The target is a LysR family transcriptional regulator substrate-binding protein, possibly one domain of it: MGVSLQAVIDEPLLAVMPADAPLVTRPPGRADIPLAELRDRPLISLPRGTGVRGALDRACARAGFQPRIAFEAAAPHLLARLAARGLGVAVLPASSTGTAPALGMRTLTITQPALRARIALAWRTGGPGGLAARTLLKQLRTSW

Our starting design is a 71-residue minibinder: PTFDLVIFFDDAPGGAELTLIDLSDPDDIRTVRLPLTVEYFLRIVRAFLEGHAGIEQLAALVEELREEDRQ

The binder's first strand pairs with the target strand from R118 to A122. Its first helix lies against a hydrophobic target surface that includes I9, I119, L121, L136, L140 and W144. All structures and binding effects here are computed estimates that only experiments could confirm. We compare each mutant with the current lead, initially the starting design.

Binder F41, in the first helix, rests against target L121, L136 and L140. Could you say whether F to G at position 41 is a favourable swap?

Yes, it is predicted to be highly favourable, and this mutant becomes the current lead. Glycine only grazes target L136, but the binder shifts: its F9 reaches target L137 and L140, and its D11 hydrogen-bonds to the backbone of target G129. Although other contacts are lost, removing the ring may let the binder settle better.

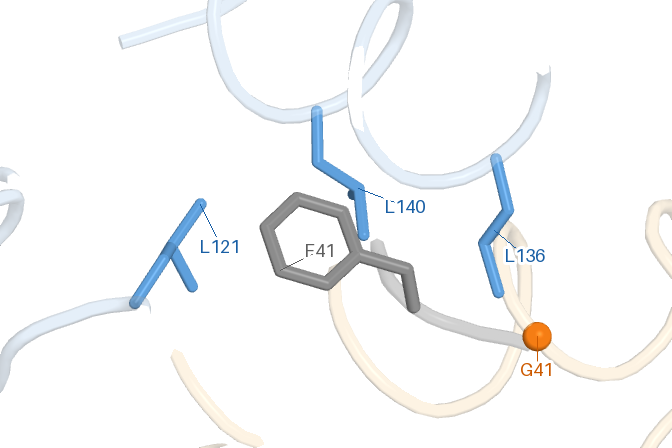
F to G at position 41, with the old side chain gray, the new one orange and target L121, L136 and L140 blue. In every panel, a dashed line is a polar contact in that particular model; only those that persist from model to model count as bonds in the text.

Binder I7, in the first strand, pairs through its backbone with target A120 and A122 and touches L121. Does I to M at position 7 improve binding?

No, predicted binding is worse, so isoleucine stays. Methionine keeps those contacts, while binder L5 loses a backbone bond to target R118. Perhaps the beta-branched isoleucine holds the strand in shape better.

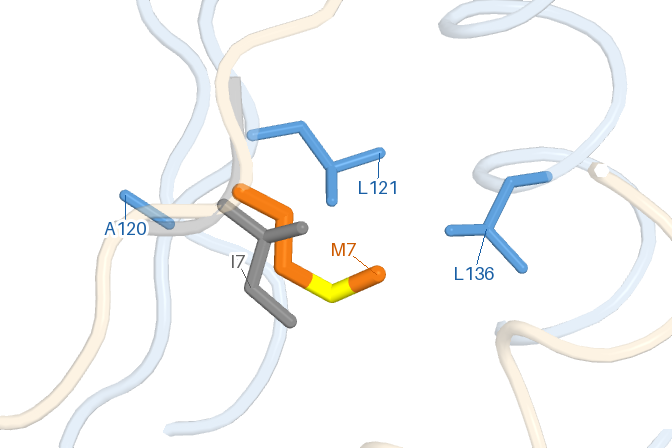
I to M at position 7, beside target A120, L121 and L136.

Binder F9 lies against target L121, L136, L137 and L140, while binder L36, in the third strand, has no lasting contact. Would ordering F to V at position 9 with L to V at position 36 give us a better binder?

Yes, a far better one by prediction, and both swaps carry forward. Binder V9 retains its backbone bond to target A122 and its packing against L136 and L137, and binder V36 brushes target L136. A smaller strand residue may fit more easily, but neither swap can take the credit alone.

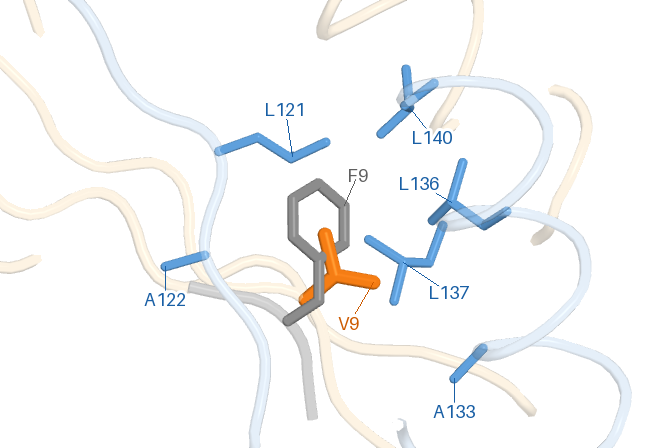
F to V at position 9, among target L121, A122, L136, L137 and L140.

Binder H52, in a loop, hydrogen-bonds to target E11 and touches V52 and P93. Does H to F at position 52 tighten or loosen the modelled complex?

It loosens it, and we keep histidine. Phenylalanine meets target I9 and P93 but cannot hydrogen-bond to E11, which suggests that this spot prefers a polar ring.

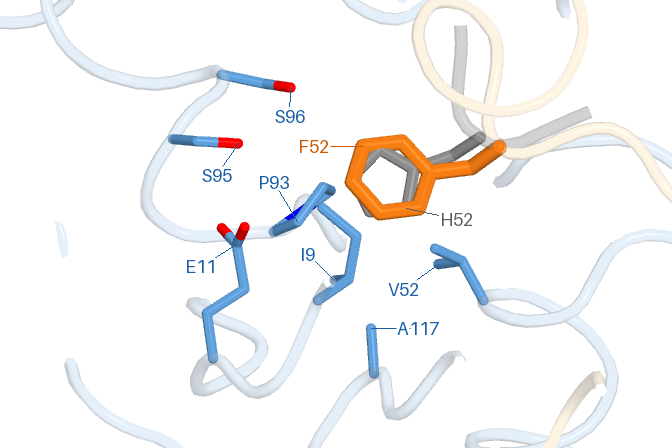
H to F at position 52, near target I9, E11, V52 and P93.

Binder V9 contacts target L136 and L137, and binder D11 sits against target P128, bonding to the backbone of G129 and G130. True or false: V to T at position 9 with D to E at position 11 binds less tightly than the current lead?

False; predicted binding is roughly equal, and the lead stands. Threonine, shaped much like valine, preserves its contacts. Glutamate touches target G129 and G130 without the hydrogen bonds, so these may be dispensable.

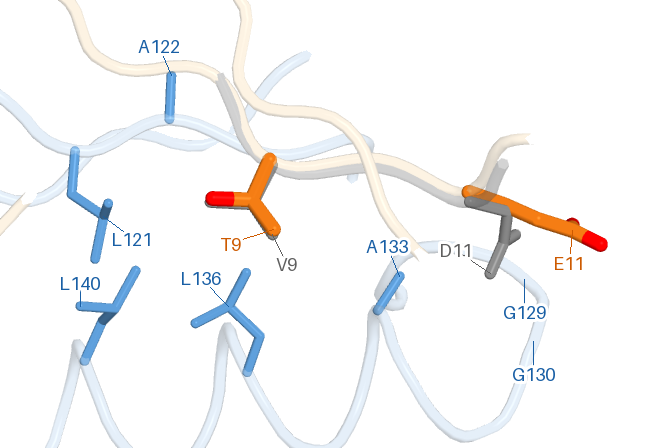
V to T at position 9 and D to E at position 11, with target A122, G129, G130 and L136.

In the first strand, binder L5 leans on target I119, and binder D10 forms a salt bridge with target R124. How would you summarise the effect of L to A at position 5 with D to T at position 10?

Predicted binding is greatly reduced, and neither swap is kept. Alanine still touches target I119, but threonine loses the salt bridge and only skims L131 and L136. The binder shifts, and its V9 and L42 leave target L136. The lost charge, the smaller hydrophobic side chain or both could be responsible.

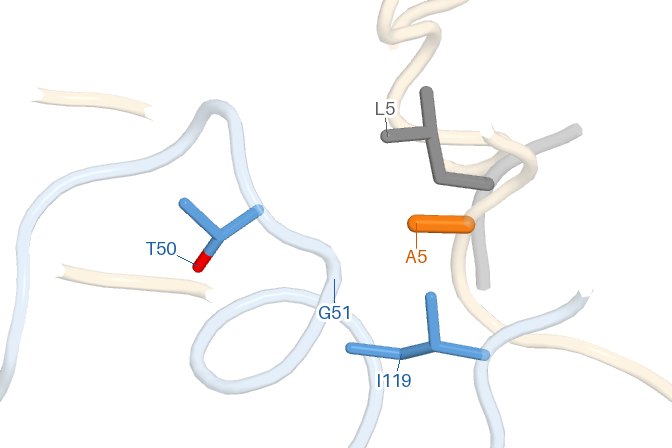
L to A at position 5, with target T50, G51 and I119.

Binder L49 nestles against target V8, I119 and W144, while binder Q57, in the second helix, grazes target P47, R48 and T50. Is L to F at position 49 with Q to R at position 57 favourable?

No, the prediction is unfavourable, and the lead holds. Phenylalanine keeps target I119 and W144 but loses V8, and arginine just reaches A74. Binder H52 also loses its contacts, so the pair may disturb that loop.

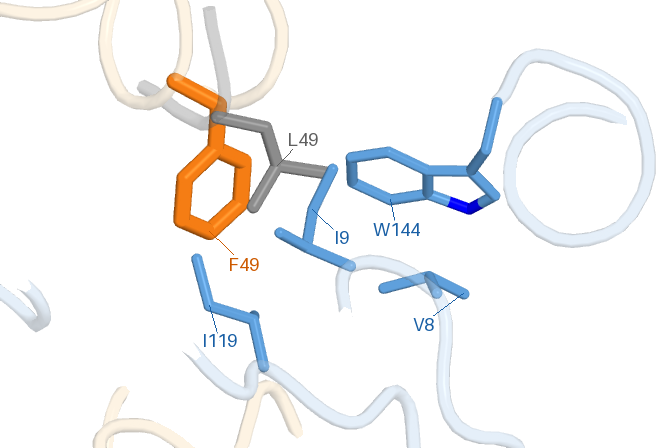
L to F at position 49, beside target V8, I9, I119 and W144.

In the first helix, binder V45 touches target L140, and binder F48 has no consistent partner. Does V to M at position 45 with F to A at position 48 improve binding?

Yes, computed binding improves, making this the current lead. Methionine spans target L140 and W144, while alanine lightly brushes I119. Longer reach at one position and less bulk at the other could both help.

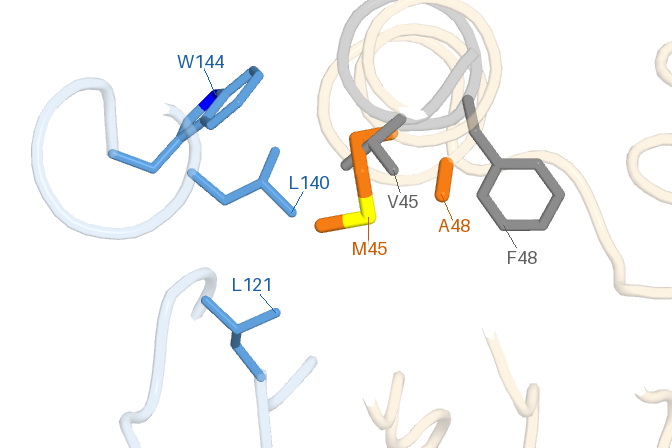
V to M at position 45 and F to A at position 48, with target L121, L140 and W144.

Binder G51, at the end of that helix, scarcely meets target L46 and P76. Would ordering G to I at position 51 get us a better binder?

No, we expect an equivalent one, so glycine stays. Isoleucine settles against target A75 and P76, but the added packing apparently offers no net benefit.

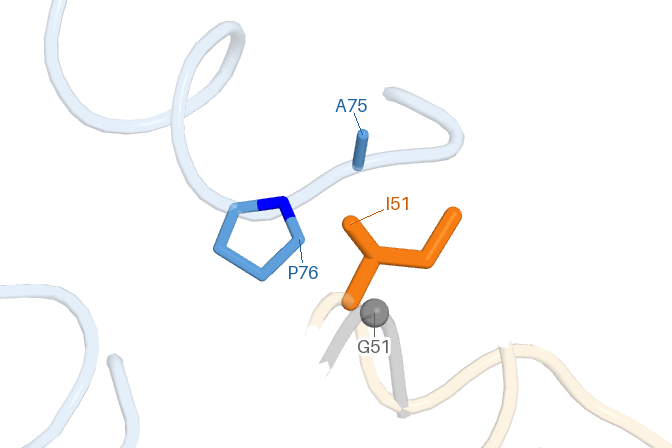
G to I at position 51, next to target A75 and P76.

Binder I7 now contacts target A120 and A122 through its backbone alone, and binder A16, in the second strand, touches target A133. Does I to M at position 7 with A to W at position 16 tighten or loosen the complex?

The modelled complex loosens, and we drop both. The strand pairing survives and tryptophan meets target A132, but binder V9 leaves target L136 and L137. Methionine was unfavourable alone in an earlier lead, so we cannot simply blame the tryptophan.

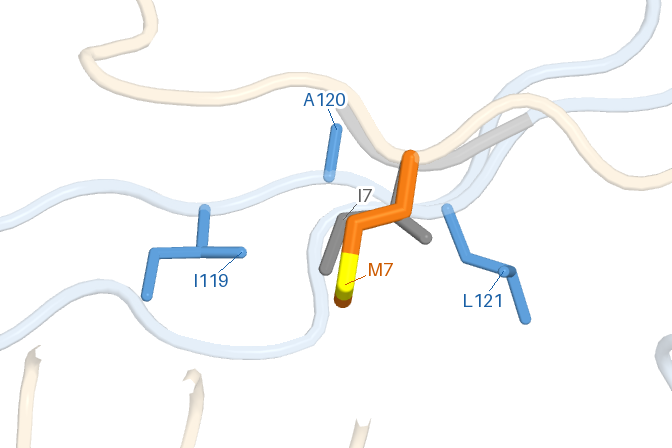
I to M at position 7, with target I119, A120 and L121.

Binder G41 grazes target L136, and binder M45 lies across target L140 and W144. True or false: G to A at position 41 with M to F at position 45 weakens binding?

False; computed binding is about the same, and the lead is unchanged. Alanine rests on target L136, while phenylalanine adds V8 and L121 to methionine's partners. There seems to be room for a methyl group at position 41.

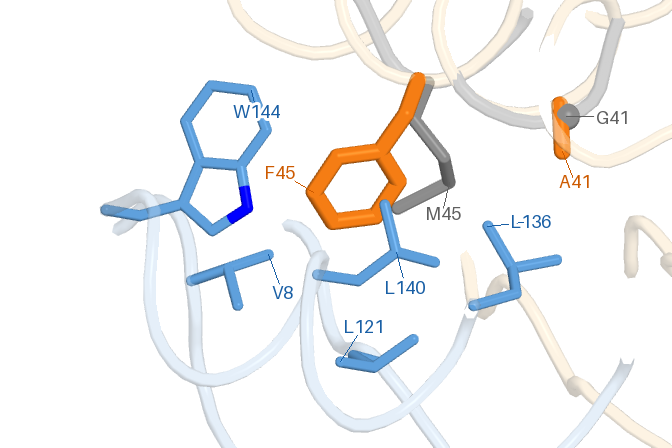
G to A at position 41 and M to F at position 45, among target V8, L121, L136, L140 and W144.

Return to binder M45, against target L140 and W144. What is the consequence of M to F at position 45 alone?

Predicted binding is essentially unaltered, and methionine remains. The ring again adds target V8 and L121, yet either large hydrophobic side chain appears sufficient.

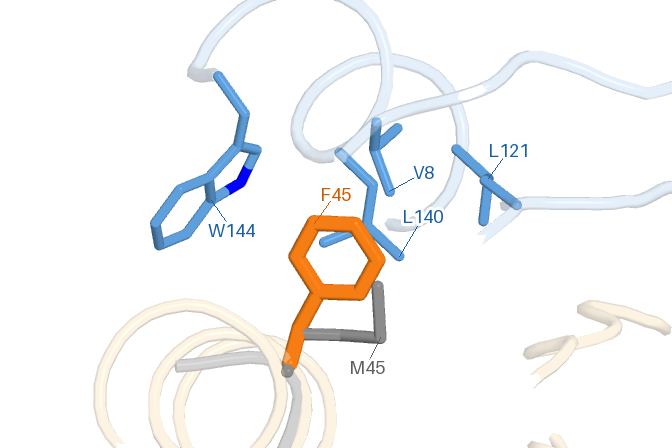
M to F at position 45, with target V8, L121, L140 and W144.

Binder I44 makes no regular contact, whereas binder L49 touches target V8, I9, I119 and W144. Would you call I to V at position 44 with L to R at position 49 favourable?

It is predicted to be neutral, and neither swap is adopted. Valine also finds no steady partner. Arginine keeps target I9 and W144 and hydrogen-bonds to the backbone of S143, which may offset the lost packing.

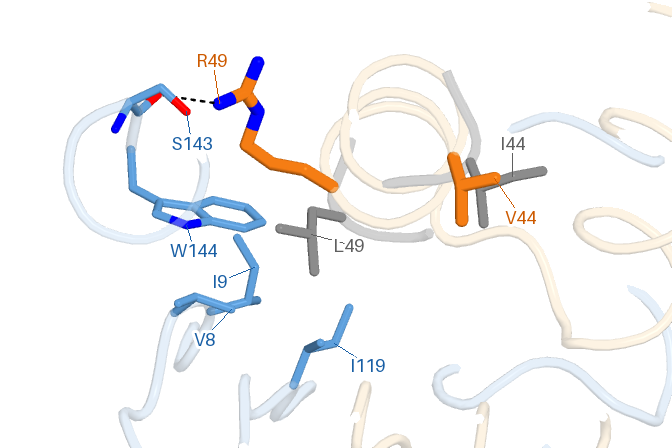
I to V at position 44 and L to R at position 49, with target I9, I119, S143 and W144.

Binder D25, in a loop, brushes target R58, and binder A48 brushes target I119. Does D to E at position 25 with A to M at position 48 improve binding?

No, modelled binding worsens, and the lead stays. Glutamate only skims target G54 and R58. Methionine reaches target I119 and W144, while binder L49 loses target V8 and I9. Crowding is plausible, though the swaps are not tested separately.

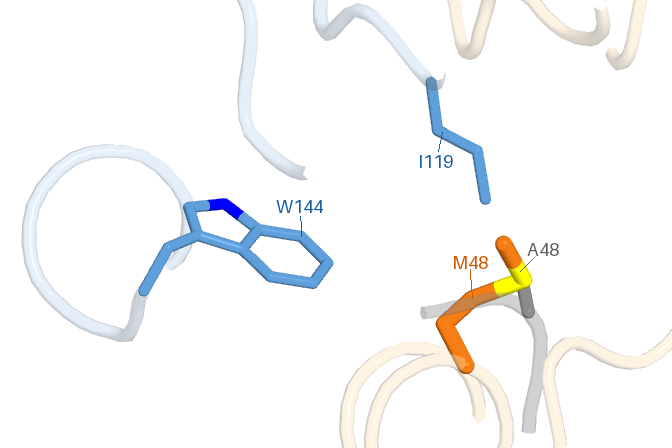
A to M at position 48, beside target I119 and W144.

Binder D11 touches target P128 and hydrogen-bonds to the backbone of G129 and G130. Would ordering D to M at position 11 give us a better binder?

No, the prediction is an equivalent binder, so aspartate stays. Methionine lies against target G129 and G130, again suggesting that packing can replace those hydrogen bonds.

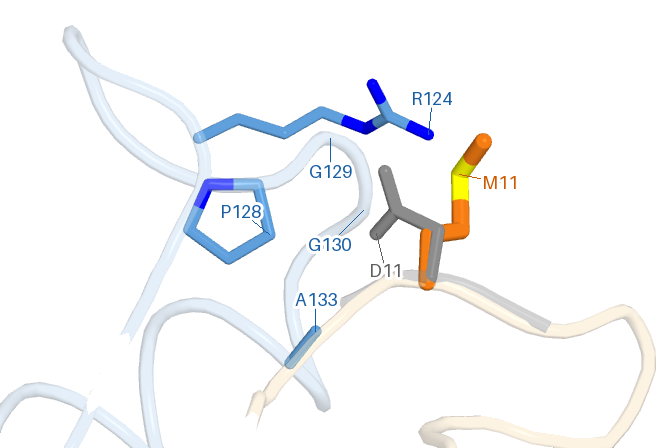
D to M at position 11, near target R124, P128, G129 and G130.

Binder L18, in the second strand, just reaches target L136, and binder L42, in the first helix, contacts target L136 and Q139. Does L to F at position 18 with L to P at position 42 tighten or loosen the complex?

It loosens the modelled complex, and both leucines stay. Both new residues touch target L136 and L140, and proline keeps Q139, so these contacts do not explain the decline. Proline lacks a backbone NH and may strain the helix, although phenylalanine could also contribute.

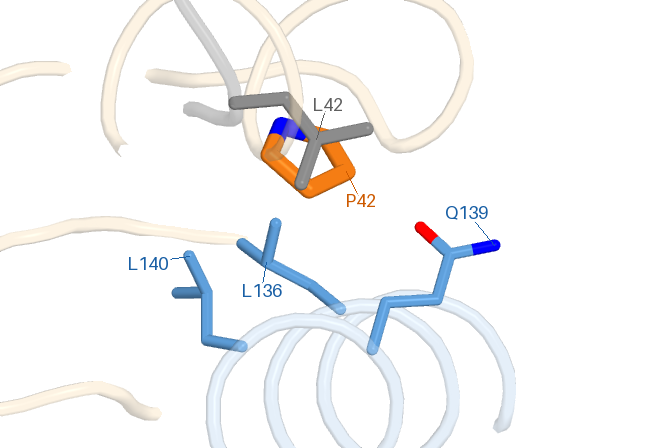
L to P at position 42, with target L136, Q139 and L140.

The best design carries V9, V36, G41, M45 and A48, and has a confidently modelled interface with far better predicted binding than the start: PTFDLVIFVDDAPGGAELTLIDLSDPDDIRTVRLPVTVEYGLRIMRAALEGHAGIEQLAALVEELREEDRQ

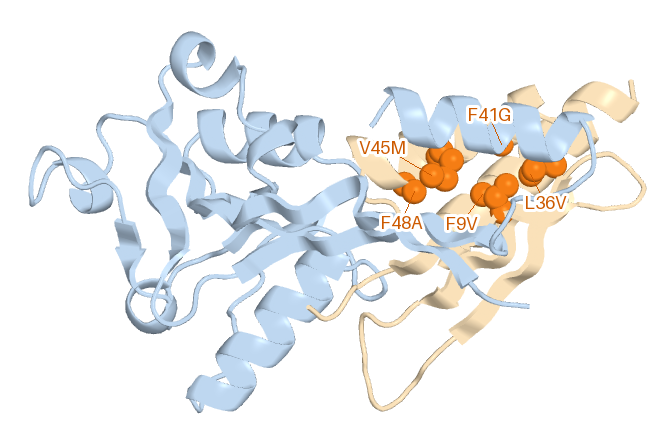
The final complex, with the target pale blue, the binder pale orange and side chains that differ from the start as orange spheres.

What does this target want from a binder? The predictions favour a strand paired with target R118, A120 and A122, with hydrophobic side chains at binder positions 3, 5 and 8, isoleucine at 7 and a compact, beta-branched residue at 9. Around it, the best design keeps salt bridges from binder D4 and D10 to target R58 and R124 respectively, and a hydrogen bond from binder H52 to target E11.

On the binder's first helix, the predictions favour small residues at 41 and probably 48, leucine at 42, and methionine or phenylalanine at 45 to cover target L140 and W144. Leucine or arginine serves at binder position 49, and positions 11 and 51 tolerate the swaps tried.

They argue against phenylalanine at binder positions 41 and 52 and methionine at 7. With less certainty, because these swaps come in pairs, they also discourage trimming position 5, removing the charge at 10, adding bulk at 48, or placing proline at 42 or phenylalanine at 49. In these models, added contacts alone do not ensure tighter binding, and making room can matter as much as filling it.